# Editing a minibinder against bacterial D-ribose pyranase

The surface in question on bacterial D-ribose pyranase was formed by the loop near its N-terminus and two helical stretches, with acidic side chains scattered among hydrophobic and polar ones. The binder was a helical miniprotein of 90 residues. Every structure and every change in binding described here came from prediction, and none was measured at the bench.

Target sequence: MNEWQNTDGELDDLTEELDELLPMLGHRNWLLITDMAFPALSGAGVQTLWAETDILSVLDLVLDLLNEYQHIRPRVWLDAELDFVQDDWAQGISEFRQALAERLRDLPVYRLPHEQLIAQVDEAAQRFQVVIIKTATLLPYTSVFLELDCAYWDSEREALLRATMG

Starting binder: SRLERELKRLRKEAFPLLKKYFRVKKARRSGGGSREYEELRREFDRFFDRVRRLAGRSPENRAALRELFARSAIPRLLYYYYQKDFGGSL

Structure prediction before any mutation:
Amino acid sequence: MNEWQNTDGELDDLTEELDELLPMLGHRNWLLITDMAFPALSGAGVQTLWAETDILSVLDLVLDLLNEYQHIRPRVWLDAELDFVQDDWAQGISEFRQALAERLRDLPVYRLPHEQLIAQVDEAAQRFQVVIIKTATLLPYTSVFLELDCAYWDSEREALLRATMG
Amino acid sequence: SRLERELKRLRKEAFPLLKKYFRVKKARRSGGGSREYEELRREFDRFFDRVRRLAGRSPENRAALRELFARSAIPRLLYYYYQKDFGGSL
């Protein structure tokens, strides 16, 4: 293998598309990076992009791109089921969990049962845009749900503002 | 440190260069962009010359640059296009 790791060229079109989309997204929008069997959501606000690569490669790109913008930061949601899938049931799942945890080390990470996460995103999609990047990953419960939040405001400042308003 | 500063500079410069690559690639599909393509090659050469010079200064620098490309998708994409379009290597 080359001493210097290089990227699969299949991210080239996705990078261009995301660079056009991300500046237009904001607080309350969602960006999902999903396994291949992830259900097609029917909400009017849903847009789906295809990436012929794996979740971790797309996640690396997305996190790098998000760091280039000053207005949004991700809050990460994962299927609670992921923590319980065994290698005997899905070969490679432990390796995936470890690699995912490393990438998310410095981010707020929350867990919900899959059906509850789907319901939450479905509700958001009725009023707000949701971008789904469907990948070729064939591992169950591996989807990464990025809830976009305002990067320059927080709940503490919000509370102070509300108290000031009286 | 000086190494951390140089790595930060590389990260900061990588995305604008990648965006320029996409703009020039799009212009070439429309039949233009020959002068911009040669300028782009020179910009890629300068970027990767800096990477090579840093990597050559010490084993520690080489390891840190290896990690940058392993952990950062944008520099990895730049290297992919450097190899593909310009025949470059590290």

Each design was made by editing the incumbent, the best binder up to that point, and was compared with it. The starting binder could not be placed on the target with confidence.

## Design 1: R71S

Binder R71, in helix 3, became serine. Without a reliable starting pose, the arginine had no contacts to describe. The modelled interaction became much stronger, and this design became the incumbent. S71 only grazed target D64, so the gain probably came from removing a long side chain that had hindered docking.

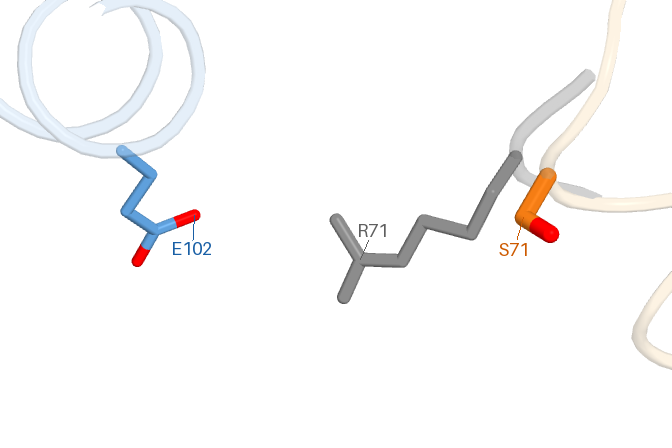
R71S is shown with target E102, with the old side chain in gray, the new one in orange and the target in blue. The close-ups each come from a single predicted structure, whose polar contacts are dashed; the description keeps to bonds found in a majority of the models.

## Design 2: R62K

Lysine replaced binder R62, which lay in helix 3 and brushed target E3 and W4. The predicted interaction weakened, and the arginine stayed. K62 nevertheless formed a salt bridge with E3 and rested against W4, so the contacts did not explain the loss.

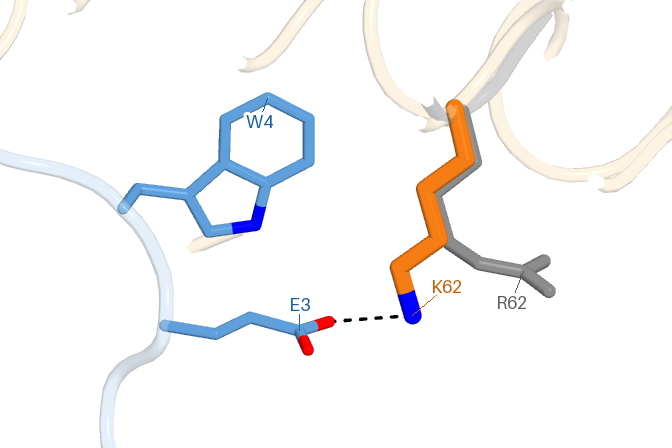
R62K is shown beside target E3 and W4.

## Design 3: Y80G and Y81F

Two neighbouring tyrosines in binder helix 4 changed together. Y80 had lain against target G9 and D12, while Y81 both touched D12 and hydrogen-bonded to it.

The pair strengthened the modelled interaction greatly and was carried forward. G80 made no lasting contact, F81 still leaned on D12 without the hydrogen bond, and binder K25 lost its salt bridge to D12. Shedding bulk may have let helix 4 settle better against the target, though neither edit could be credited alone.

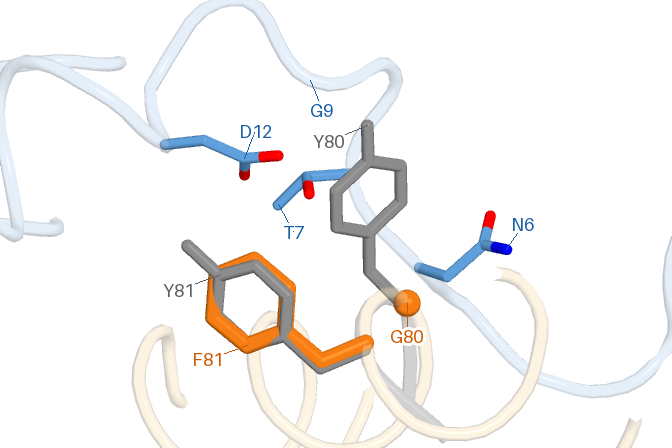
Y80G and Y81F are shown with target N6, T7, G9 and D12.

## Design 4: K12H and K19Q

Both edits replaced lysines in binder helix 1. K12 had no steady partner on the target, whereas K19 formed a salt bridge with target D19.

Predicted binding grew stronger, and the incumbent took on both edits. H12 remained out of contact, Q19 lightly touched target D19 and Y69, and binder A70 came to rest on target Q5. A small shift in the pose may have outweighed the lost salt bridge, but the two edits were not tested apart.

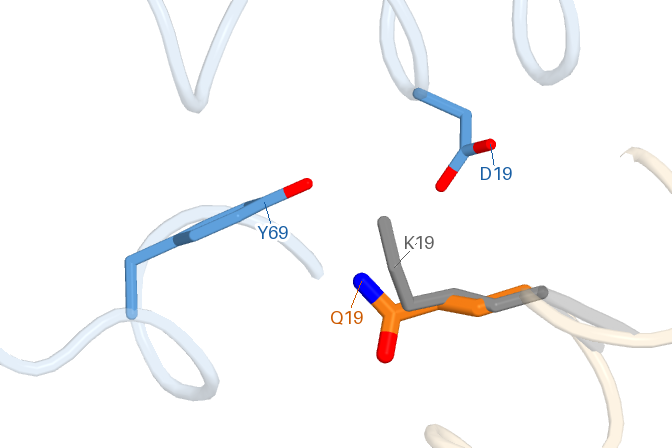
K19Q is shown with target D19 and Y69.

## Design 5: A73P

Proline replaced binder A73 in helix 4, which sat against target L61 and D64 and made a backbone hydrogen bond to D64. The modelled interaction was far weaker, with no dependable pose, and the edit was dropped. Proline lacks an amide hydrogen and adds a rigid ring, so it probably disrupted this close approach of the backbone.

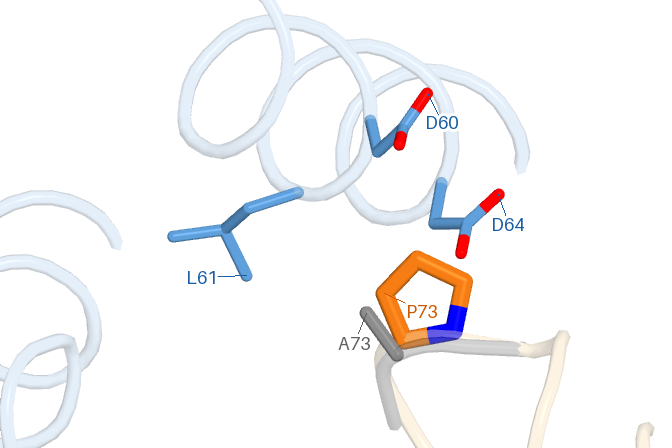
A73P is laid onto the earlier design's pose, with target D60, L61 and D64.

## Design 6: R62K and L65I

In the incumbent's helix 3, R62 now formed a salt bridge with target E3, and both R62 and binder L65 lay against target W4. They became lysine and isoleucine.

This design was set aside with a weaker predicted interaction. The new residues kept those contacts, but binder F69 lost touch with W4, and binder A70 with target Q5. The lysine was the likelier cause, having already been unfavourable alone in an earlier background.

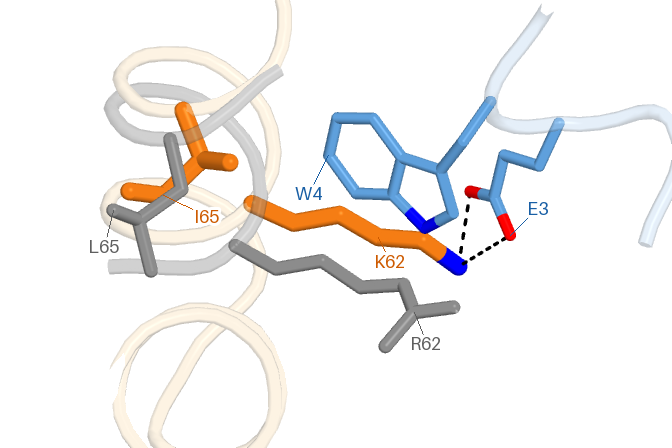
R62K and L65I are shown with target E3 and W4.

## Design 7: L77E

Binder L77, in helix 4, nestled against target T7 and T15 and was changed to glutamate. Modelled binding weakened sharply, the pose became uncertain, and leucine was retained. The edit probably exchanged useful nonpolar packing for a partly buried negative charge on an already acidic surface.

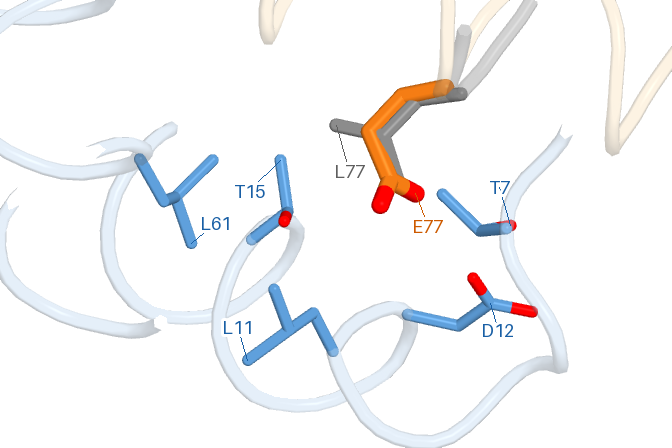
L77E is laid onto the earlier design's pose, with target T7, L11, D12, T15 and L61.

## Design 8: R62K and K84R

Two basic binder residues traded identities. R62 had engaged target E3 and W4, and K84, in helix 4, had formed a salt bridge with target D12.

The computed interaction came out weaker, leaving the incumbent in place. Both positions kept their contacts, and binder V51 reached W4, but binder R66 exchanged its salt bridge with E3 for a hydrogen bond to that residue's backbone. Lysine at 62 may again have been responsible, so the effect of K84R remained open.

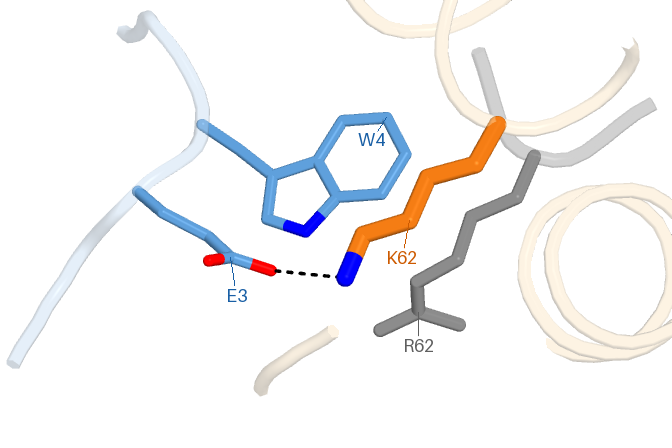
R62K is shown against target E3 and W4.

## Design 9: A55I

Binder A55, in helix 2, touched target W4 and was enlarged to isoleucine. The modelled interaction was essentially unchanged, and the edit was not kept. I55 also met W4, while binder A70 and L77 lost their contacts with target Q5 and T7, respectively. There seemed to be room for the larger side chain, but no net benefit.

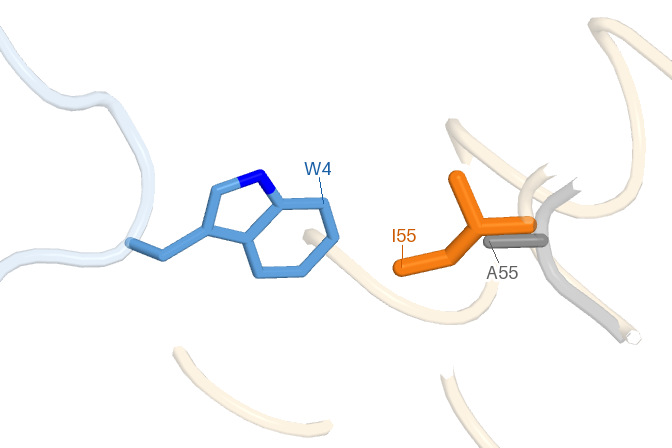
A55I is shown next to target W4.

## Design 10: A55I and L65I

Binder A55 and L65, both in contact with target W4, became isoleucines. Predicted binding held about level, so the incumbent stood. Both new residues touched W4, and the contact between binder A70 and target Q5 disappeared. The tryptophan's surroundings appeared to tolerate some aliphatic reshaping, which also pointed to R62K as the problem in design 6.

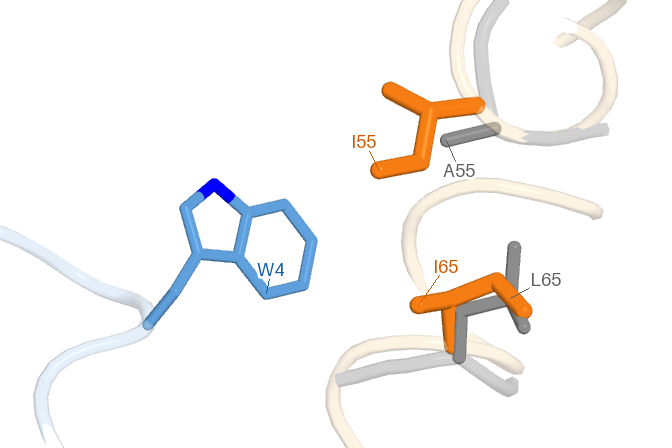
A55I and L65I are shown around target W4.

## Design 11: S30A and A55I

S30, in binder helix 1, had no regular target contact. It became alanine, alongside another change of the W4-facing A55 to isoleucine.

The modelled interaction hardly moved, and neither edit was adopted. A30 stayed clear of the target and I55 lay against W4. Binder Y79 gained a hydrogen bond to target N2 while binder A70 left target Q5, with no evident net effect.

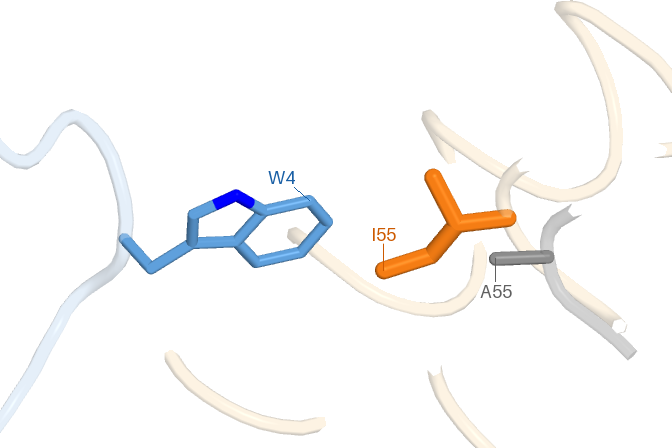
A55I is shown with target W4.

## Design 12: R11K

Binder R11, in helix 1, just reached target E68 and was changed to lysine. This made no appreciable difference to the predicted interaction, and R11 remained. K11 had no steady contact, and binder A70 again parted from target Q5, suggesting that neither contact contributed much.

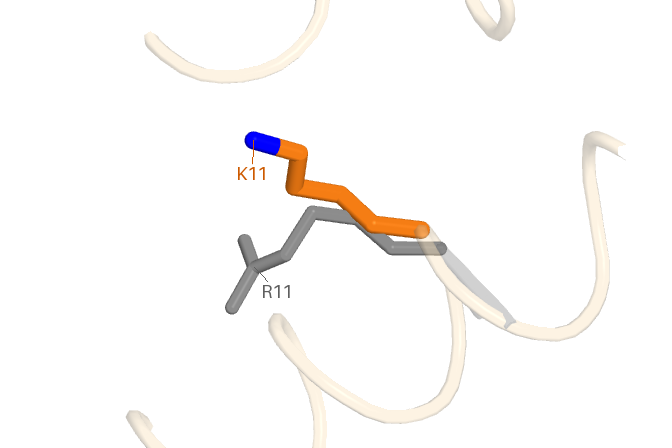
R11K is shown with no target residue close enough to be drawn.

## Design 13: K26M and R62V

Binder K26, in helix 1, skimmed target E20 and became methionine. R62, the partner of target E3 and W4, became valine.

The design was rejected with a much weaker modelled interaction and no reliable placement. Two positive charges facing acidic residues had gone at once. Valine could neither pair with E3 nor match arginine's reach along W4, making it the stronger suspect, although K26M may have contributed.

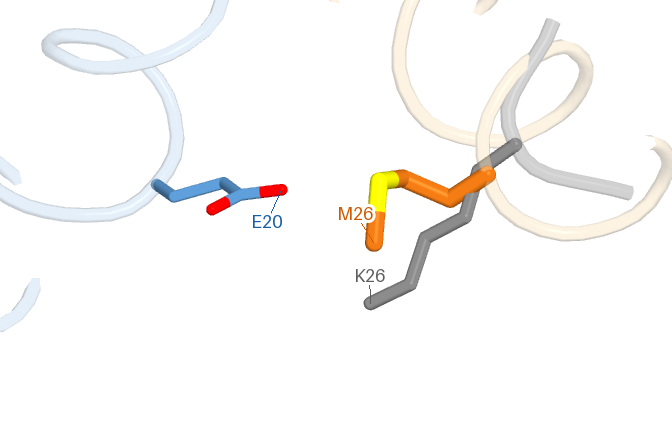
K26M is shown beside target E20.

## Design 14: K25E

Glutamate replaced binder K25 in helix 1, which now lay along target E16 and formed a salt bridge with it. Predicted binding became far weaker, no trustworthy pose emerged, and the lysine was kept. Reversing the charge most likely turned attraction into repulsion.

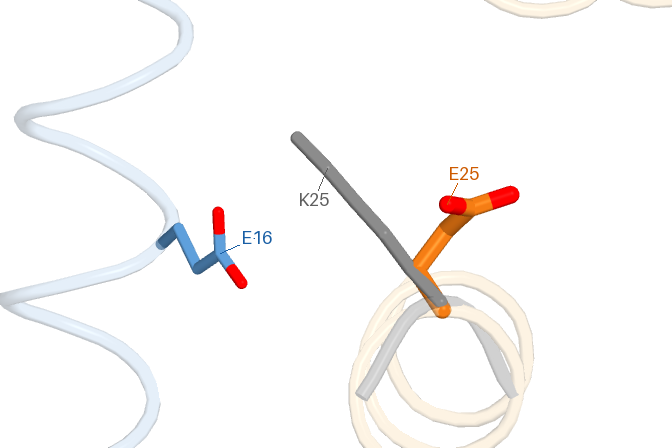
K25E is laid onto the earlier design's pose, with target E16.

## Design 15: L18D and Q19A

These edits changed adjacent residues of binder helix 1. L18 had made glancing contact with target T15, and Q19 with target D19 and Y69.

A much weaker modelled interaction ruled the pair out, and the binder's position became uncertain. Aspartate is a poor helix former and could have disturbed the binder's own packing or repelled the acidic target. The share due to Q19A could not be separated.

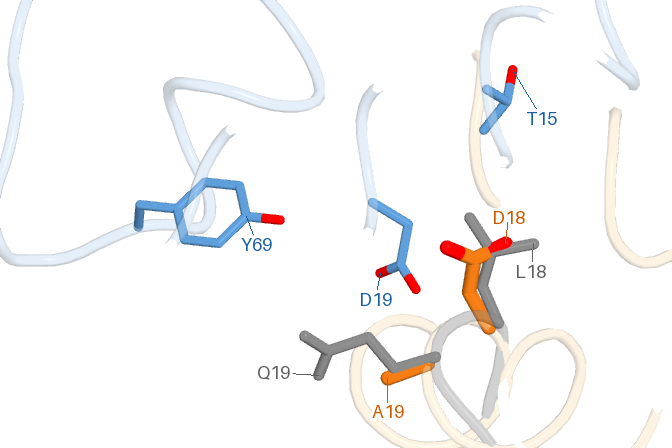
L18D and Q19A are laid onto the earlier design's pose, with target T15, D19 and Y69.

## Design 16: R62H and I74Q

Histidine replaced binder R62 at target E3 and W4. Glutamine replaced binder I74, which extended from helix 4 to touch target L65 and E68.

The predicted interaction weakened drastically, leaving no credible pose, and both edits were discarded. Either could have been enough, since histidine is shorter than arginine and mostly uncharged, and glutamine put a polar group where isoleucine had met a leucine.

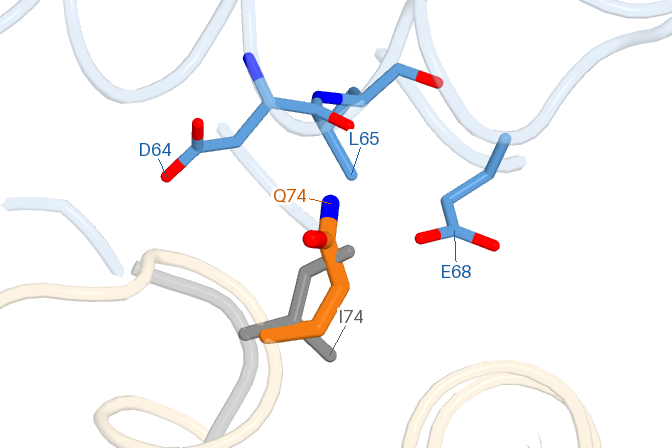
I74Q is laid onto the earlier design's pose, with target D64, L65 and E68.

## Design 17: A70K and R76N

Binder A70, in helix 3, touched target Q5 and became lysine. Binder R76, in helix 4, stretched along target Q5, N6 and T7 and became asparagine.

Modelled binding was much weaker, without a settled pose, and the incumbent was unchanged. Lysine may have crowded the target's loop, or asparagine may have been too short to cover it. The paired edits could not distinguish these possibilities.

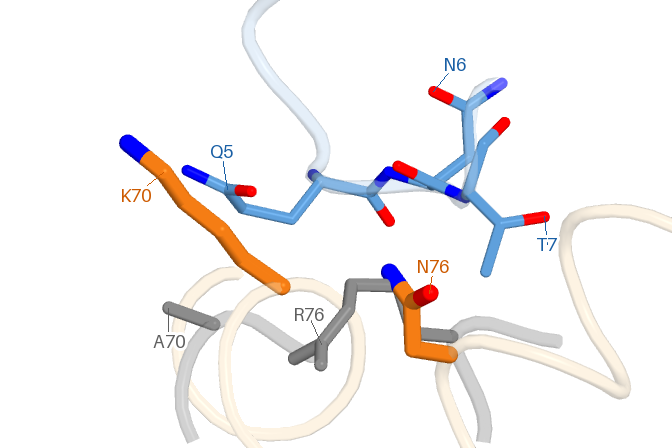
R76N and A70K are laid onto the earlier design's pose, with target Q5, N6 and T7.

## Design 18: R11H and R62T

Binder R11, in marginal contact with target E68, became histidine. Binder R62, which held target E3 and W4, became threonine.

The computed interaction was far weaker, and the pair was not retained. H11 hydrogen-bonded to target D64 and E68, binder H12 to E68, and binder Q19 to target D19, which it also lay against. However, T62 lost the salt bridge and only brushed W4, while binder F22, A70 and I74 lost contact with target D19, Q5 and E68, respectively. The new hydrogen bonds apparently could not make up for the missing arginine and packing, though neither edit was isolated.

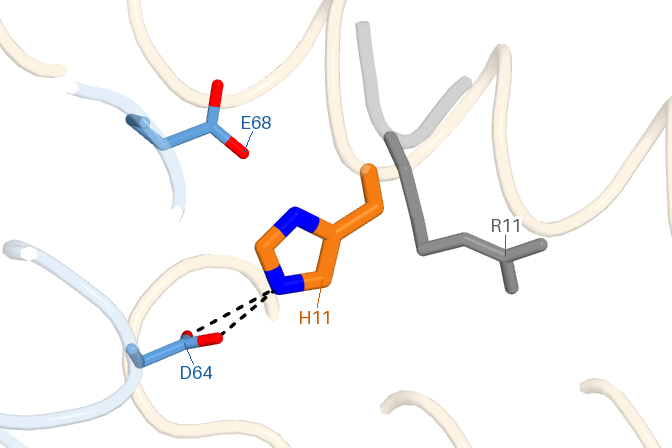
R11H is shown with target D64 and E68.

## The final binder

Design 4 was the best overall, carrying K12H, K19Q, R71S, Y80G and Y81F. Its predicted interaction was far stronger than that of the starting binder, and its interface was modelled with confidence.

Final binder: SRLERELKRLRHEAFPLLQKYFRVKKARRSGGGSREYEELRREFDRFFDRVRRLAGRSPENRAALRELFASSAIPRLLYGFYQKDFGGSL

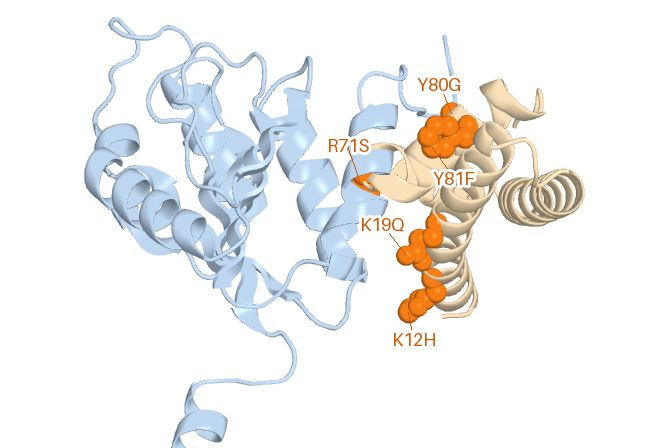
The whole final complex is shown with the target in pale blue, the binder in pale orange and the side chains that differ from the start as orange spheres.

## What this target wanted from a binder

The predictions favoured enclosing target W4, which was surrounded by binder A55, R62, L65, R66, F69, Y79 and L90. Isoleucine was tolerated at 55, alone or together with isoleucine at 65. Arginine was preferred at 62, where it also paired with target E3, as did R66. Every design that replaced R62 had weaker modelled binding, although only lysine was tried alone.

Helix 4 carried much of the remaining interface. The models favoured alanine over proline at binder position 73, against target L61 and D64, and nonpolar leucine at 77, against target T7 and T15. Paired edits gave less direct support for keeping hydrophobic I74 and the long R76. Serine at 71 was much preferred to arginine, as was the G80 and F81 pair to two tyrosines.

Positive charge suited particular sites, with binder K25 and R29 meeting target E16 and binder K84 meeting target D12, while binder F15 and F22 added aromatic packing from helix 1. The predictions argued against acidic residues at 25 and 77, and possibly 18. They also argued against collecting polar contacts for their own sake, since the modelled interaction strengthened in designs that gave up salt bridges and weakened in one that gained several hydrogen bonds.